Side-chain changes in a nanobody against a Bacillaceae replicative DNA helicase

The site on this helicase posed a problem of mixed chemistry. Its helices exposed aliphatic side chains and a cysteine, with acidic and polar groups close by, so a binder had to cover a greasy surface without burying those groups unpartnered. The binder was a nanobody (VHH) of 118 residues. All structures and binding outcomes here were computed, and none was measured.

Target, possibly a single domain of the helicase: MTSKLFNQEAEQAVLGAILVEGSLIHECTLLPMHFSPGSHQLIFQAMRGVGGSRQEVDIVSVTTKLGDLLGQVGGLNYLCDLADTVPTTANFTFYEGSI

Starting nanobody: EVQLVESGGGLVQPGGSLRLSCAASDYPFNIALMGWYRQAPGKGREFVAAILSSGSTIYADSVKGRFTISRDNSKNTVYLQMNSLRAEDTAVYYCAAVKEEDLGEVYWGQGTQVTVSS

Here is the predicted structure of the unmutated complex.
């Protein structure tokens, strides 16, 4: 039986959209607990931390915020994979609603 | 400490092309990521593109399809090929680097001016 509390594809789309258009963190209504435990919660927490300190959210700032935790989330390659998941940020609200 | 030197900026007409270069001169080190940011007058610094040591790339949504980042690993140099330039691409372009052994620190170049004007 698979839990229906998490939608990995939607989570990846939300995170990827924020990586290529960092201002979306400020429009996002999700909390870290809405994401799957583990990598996605850590990545989203880093994004909120960067955004909360008025820094631009992007792959560099998220990487530096994660620091030693980067390996636990799959490294820079996984962050790039997330960014590649989203062909356009125009559908952010749809992805956000699917979580 | 990584030293970054940008070059290739200049004046170009809308629809034109430019190629920026950034050489990392502090040797030896392992670069995890190199990339480009830009800052237009009166605006904050904006992410443009990055390339990982693996060769994987990431682009800001506003430049996808027009800009291409590439890397020459033998020289620790990255390039930004900018095609179909628009007036809104006018900015100072900055190179950035993150070392594998110190992921918490970002190294910045001094910037190169790109002006897109008719």

Residues are numbered sequentially along each chain, with no antibody numbering scheme. In the starting model, the nanobody's Leu33, Tyr37 and Phe47 covered the target's stretch from Asp58 to Val60. CDR2 lay against the target's helix carrying Leu76, Asn77 and Cys80, while CDR3 reached the target's Val60 and Leu70. Each variant was made from the working design, the best so far, and compared with it.

Variant 1. With alanine in place of Leu103, in CDR3, predicted affinity fell. The leucine had rested against the target's Leu70, whereas alanine only grazed that residue, Thr63 and Thr64. A lone methyl group was probably too short to maintain the hydrophobic contact, and leucine was kept.

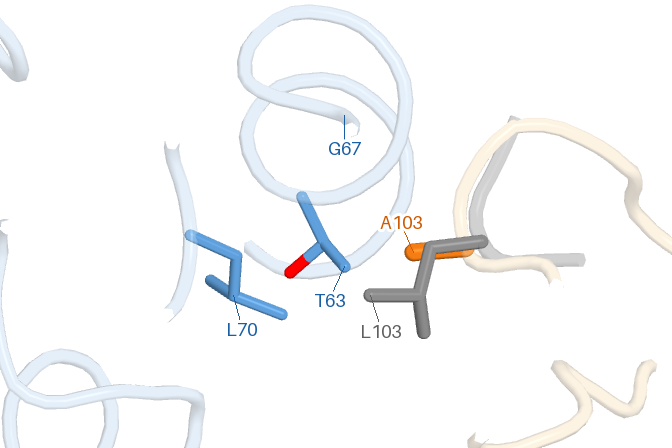
Alanine in place of Leu103 near the target's Thr63, Gly67 and Leu70, with the old side chain gray, the new one orange and target residues blue. In every panel, a dashed line is a polar contact in that particular model; only those that persist from model to model count as bonds in the text.

Variant 2. Threonine in place of Val106, also in CDR3, was predicted to be damaging. Both residues packed against the target's Val60. Threonine has nearly the shape of valine but trades a methyl for a hydroxyl, so the likely cost was a polar group shedding water beside a hydrocarbon. Valine stayed.

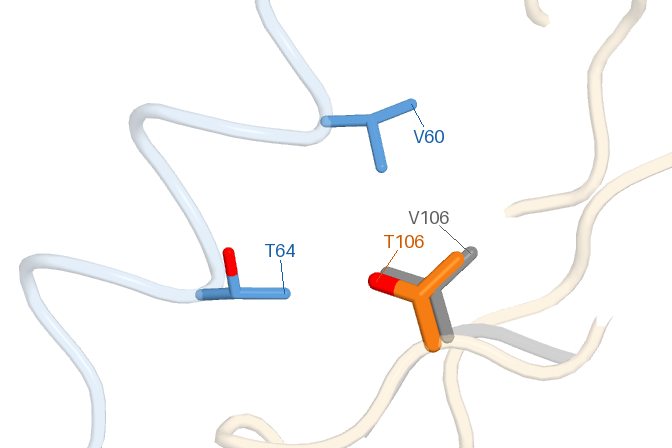
Threonine in place of Val106, with the target's Val60 and Thr64.

Variant 3. Phenylalanine in place of Leu52, in CDR2, was predicted to destabilize the complex severely. The leucine had fitted against the target's Leu76, Asn77 and Cys80, but the variant could not be placed on the target with confidence. A rigid ring may have been too bulky to lie against this helix. The change was dropped.

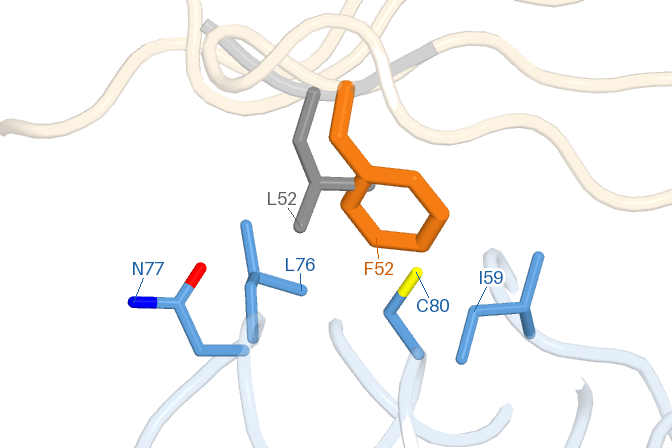
Phenylalanine in place of Leu52, with the target's Ile59, Leu76, Asn77 and Cys80.

Variant 4. Tyrosine in place of Glu100 together with threonine in place of Val106, both in CDR3, gave much lower predicted affinity. Neither residue at position 100 touched the target consistently. Thr106 still met the target's Val60, while the nanobody's Ile58 lost contact with the target's Val20. Threonine alone had cost less, which suggested that tyrosine added to the harm, although its contacts did not show how. Neither change was kept.

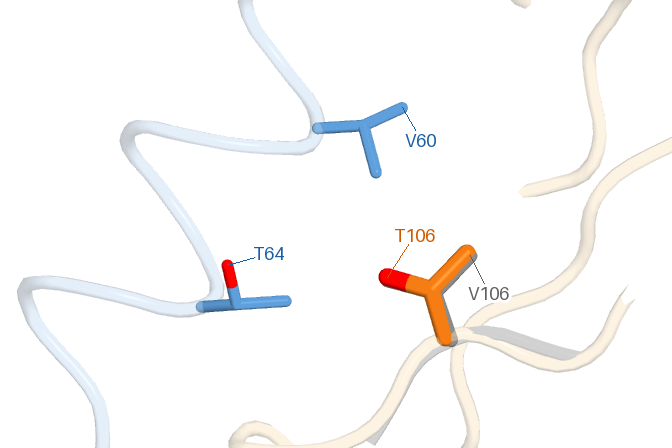
Threonine in place of Val106, one of this variant's two changes, with the target's Val60 and Thr64.

Variant 5. With tyrosine in place of Ile58, in CDR2, predicted affinity fell sharply. The isoleucine had spanned the target's Val20, Ile59, Cys80 and Ala83, and tyrosine retained only Ile59 and Ala83. Elsewhere, the nanobody's Leu52 left the target's Asn77 and its Val106 gained the target's Thr64. The flat ring seemingly shifted the nanobody on a patch better suited to a branched chain. Isoleucine remained.

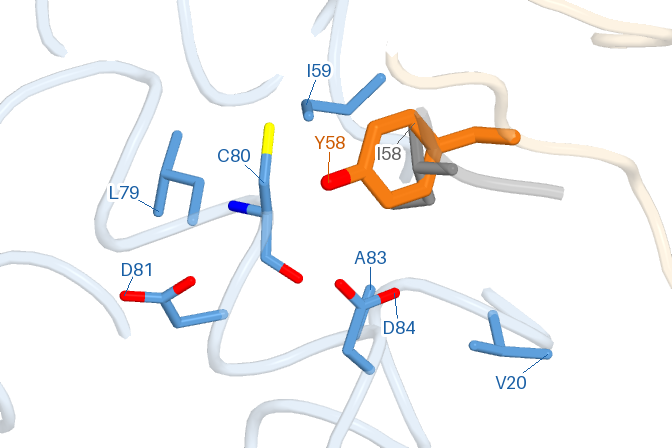
Tyrosine in place of Ile58, with target residues including Val20, Ile59, Cys80 and Ala83.

Variant 6. Glutamine in place of Ser54 and methionine in place of Ser56, both in CDR2, made a variant that was inferior by the score. Glutamine preserved the serine's hydrogen bond to the target's Asn77, and methionine added Asn77 to the existing contact with the target's Cys80. These contacts did not explain the decline, though ordering two long, flexible side chains may have carried a cost. Neither change could be blamed individually, and both serines stayed.

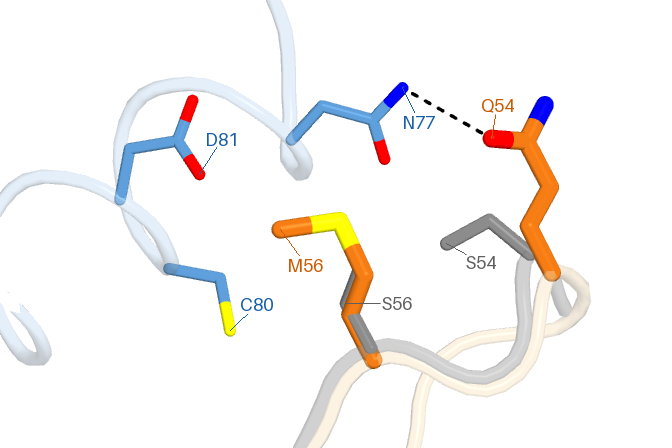
Glutamine in place of Ser54 and methionine in place of Ser56, with the target's Asn77, Cys80 and Asp81.

Variant 7. Asparagine in place of Leu103 was predicted to be highly damaging. Where leucine had met the target's Leu70, there was now no reliable model of the complex. Asparagine is close to leucine in size, yet it fared worse than alanine, suggesting that a polar amide suited this spot even less than a gap did. Leucine was again retained.

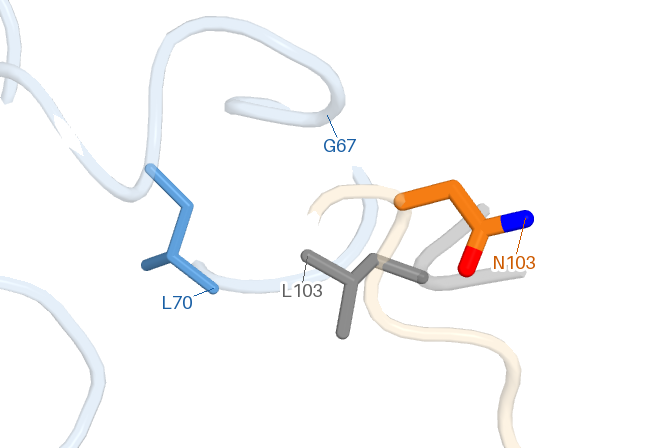
Asparagine in place of Leu103, with the target's Gly67 and Leu70.

Variant 8. Predicted affinity was far lower with phenylalanine in place of Leu33, in CDR1. The leucine had nestled among the target's Ile59, Val60 and Leu76, in the middle of the interface, and the variant yielded no trustworthy bound arrangement. Both side chains are hydrophobic, so crowding was the likelier cause. The working design was unchanged.

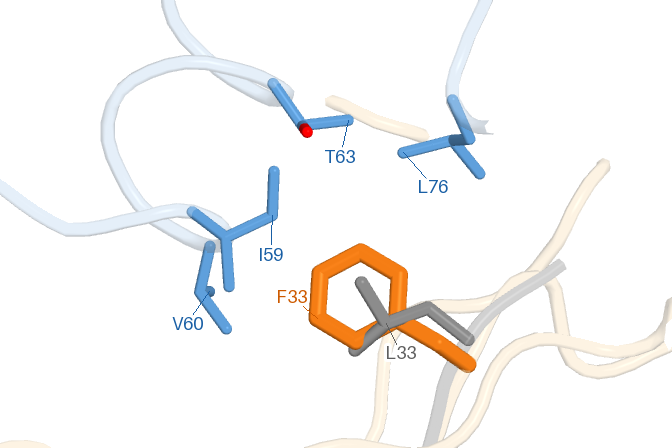
Phenylalanine in place of Leu33, with the target's Ile59, Val60, Thr63 and Leu76.

Variant 9. Phenylalanine in place of Ile58 was predicted to destabilize the complex strongly. The ring held the target's Ile59, Cys80 and Ala83 but lost Val20. The nanobody's Leu33 also parted from the target's Ile59, and both Leu52 and the Ser54 hydrogen bond let go of the target's Asn77. As with tyrosine, Val106 gained the target's Thr64. Since both aromatics fared badly, the ring itself was more likely at fault than tyrosine's hydroxyl. Isoleucine was kept.

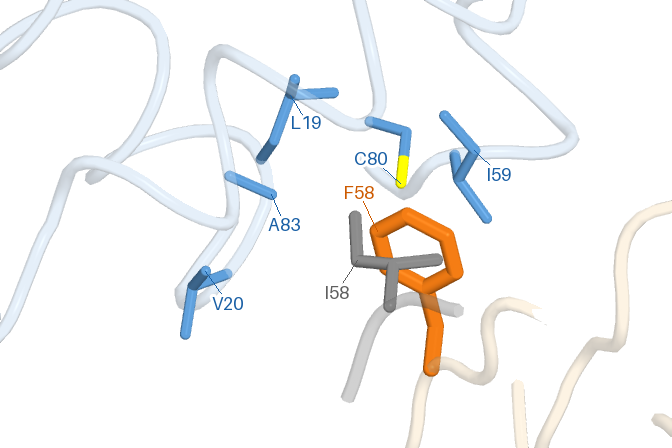
Phenylalanine in place of Ile58, with the target's Leu19, Val20, Ile59, Cys80 and Ala83.

Variant 10. With tyrosine in place of Leu52, predicted affinity dropped steeply. Leucine's fit against the target's Leu76, Asn77 and Cys80 gave way to an uncertain binding mode. A hydroxyl capable of hydrogen bonding did not rescue the ring, again pointing to limited room. The change was discarded.

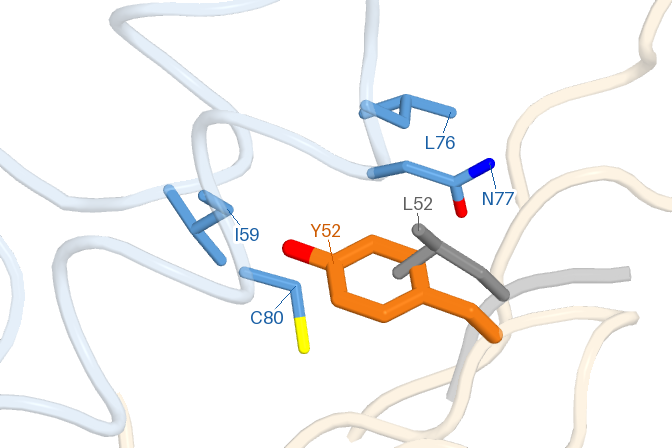
Tyrosine in place of Leu52, with the target's Ile59, Leu76, Asn77 and Cys80.

Variant 11. Tryptophan in place of Val106 was far inferior by the score. Valine had made a compact contact with the target's Val60, while the variant had no dependable position on the target. The large indole probably could not fit between CDR3 and that helix, and it was not carried forward.

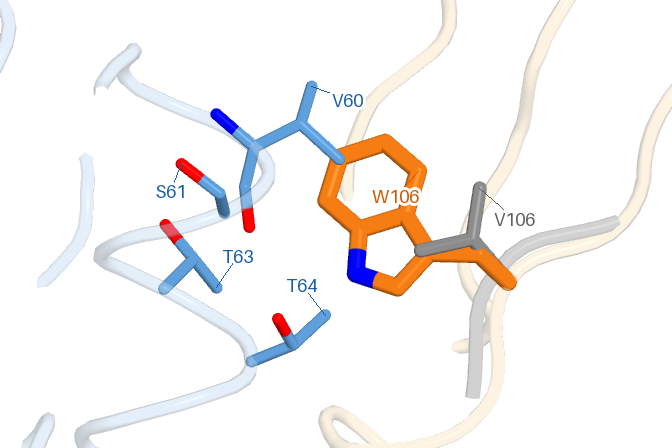
Tryptophan in place of Val106, laid onto the earlier design's pose, with the target's Val60, Ser61, Thr63 and Thr64.

Variant 12. Leucine in place of Val106 lowered predicted affinity. It still packed against the target's Val60, and the nanobody's Leu103 gained the target's Gly67, but its Ile58 lost the target's Val20. Even one extra carbon may have nudged the nanobody enough to loosen a distant contact. Valine, small and nonpolar, stayed in place.

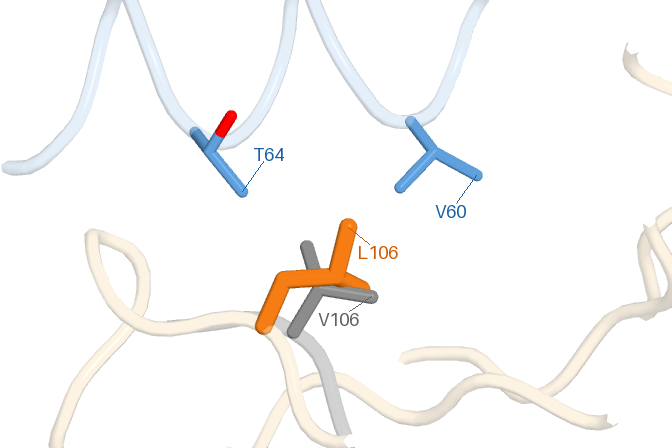
Leucine in place of Val106, with the target's Val60 and Thr64.

Variant 13. Arginine in place of Leu52 combined with leucine in place of Ser54 was predicted to be severely damaging. The original pair had supplied packing on the target's Leu76, Asn77 and Cys80 and a hydrogen bond to Asn77; the new pair produced no convincing complex. A long, charged chain in a snug spot, the loss of the hydroxyl, or both could have been responsible. Both changes were dropped.

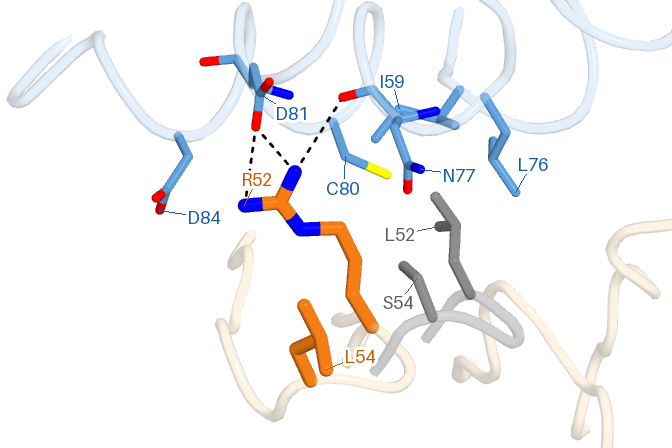
Arginine in place of Leu52 and leucine in place of Ser54, with target residues including Leu76, Asn77 and Cys80.

Variant 14. With valine in place of Tyr59, in CDR2, predicted affinity rose. Either side chain only brushed the target's Val20, but the neighbors gained contacts: the nanobody's Ile58 reached the target's Leu19, and its Asp61 now packed against the target's Val20. The benefit therefore seemed indirect, perhaps because a smaller, beta-branched residue let this strand settle closer. This variant became the working design.

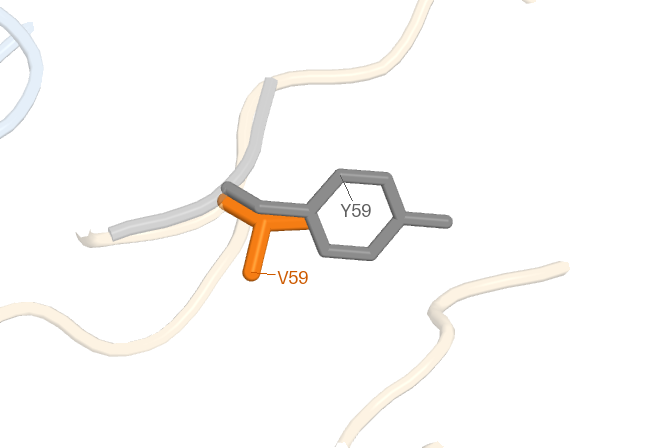
Valine in place of Tyr59, with no target residue near enough to be drawn.

Variant 15. Arginine in place of Gly104, in CDR3, was predicted to be advantageous. Glycine had hardly reached the target's Thr64, whereas arginine lay against the target's Gly67, and the nanobody's Leu103 gained the target's Thr63. A glycine on the target leaves room for a long side chain to lie along the backbone, which may explain the gain. The target's Asp68 was nearby, but no salt bridge was seen. Arg104 joined Val59 in the working design.

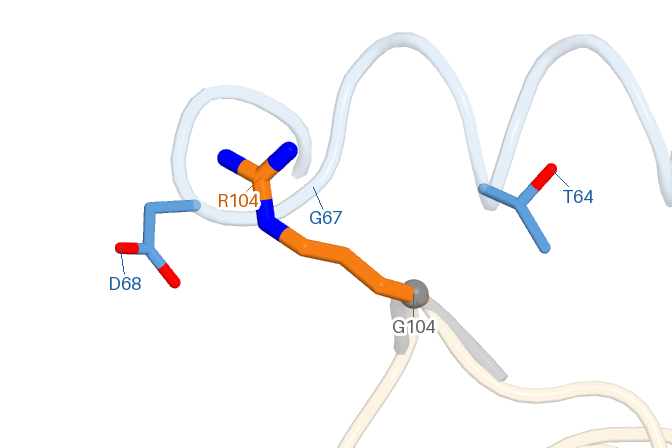
Arginine in place of Gly104, with the target's Thr64, Gly67 and Asp68.

Variant 16. Isoleucine in place of both Leu52, in CDR2, and Val98, in CDR3, was predicted to stabilize the complex. Ile52, an isomer of the leucine it replaced, kept the contacts with the target's Leu76, Asn77 and Cys80. Val98 had only skimmed the target's Val60, but Ile98 packed against both Val60 and Thr63. Filling a small gap was a plausible explanation, though neither change was tested alone. Both were kept.

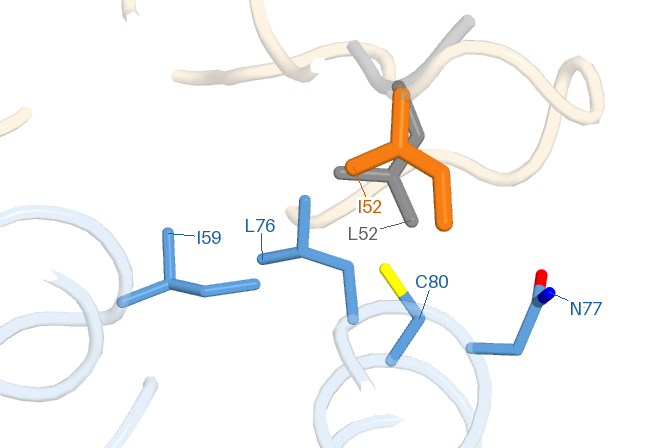
Isoleucine in place of Leu52, one of this variant's two changes, with the target's Ile59, Leu76, Asn77 and Cys80.

The best design overall was variant 16, carrying Ile52, Val59, Ile98 and Arg104. Its interface was modelled with confidence, and its predicted affinity was far higher than that of the starting nanobody.

Final nanobody: EVQLVESGGGLVQPGGSLRLSCAASDYPFNIALMGWYRQAPGKGREFVAAIISSGSTIVADSVKGRFTISRDNSKNTVYLQMNSLRAEDTAVYYCAAIKEEDLREVYWGQGTQVTVSS

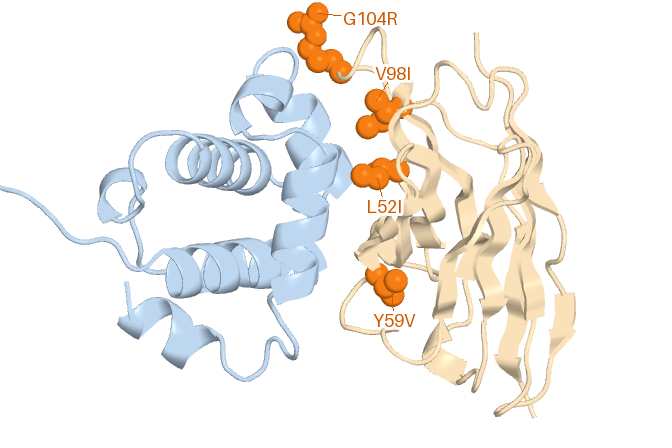
The final complex, with the target pale blue, the nanobody pale orange and the side chains that differ from the start as orange spheres.

For this target, the predictions favored closely fitted aliphatic side chains on the nanobody: leucine at 33 against the target's Ile59, Val60 and Leu76; leucine or isoleucine at 52 against the Leu76 to Cys80 helix; and isoleucine at 58 against the target's Leu19, Val20, Ile59 and Ala83. In CDR3 they favored leucine at 103 for the target's Leu70 and valine at 106 for its Val60. Gains came with valine at 59, arginine at 104 and, paired with Ile52, isoleucine at 98, all positions that had scarcely touched the target.

Around this core, the models retained hydrogen bonds from the nanobody's Tyr37 to the target's Asp58, from its Ser54 to the target's Asn77, and from its Asp61 backbone to the target's Val20. Tyr37, Asp61 and Phe47, which covered the target's Asp58 and Ile59, were never varied. The predictions argued against aromatic rings at nanobody positions 33, 52, 58 and 106, against polar residues at 103 and 106, against shortening 103 or enlarging 106, and against lengthening the serines at 54 and 56 together.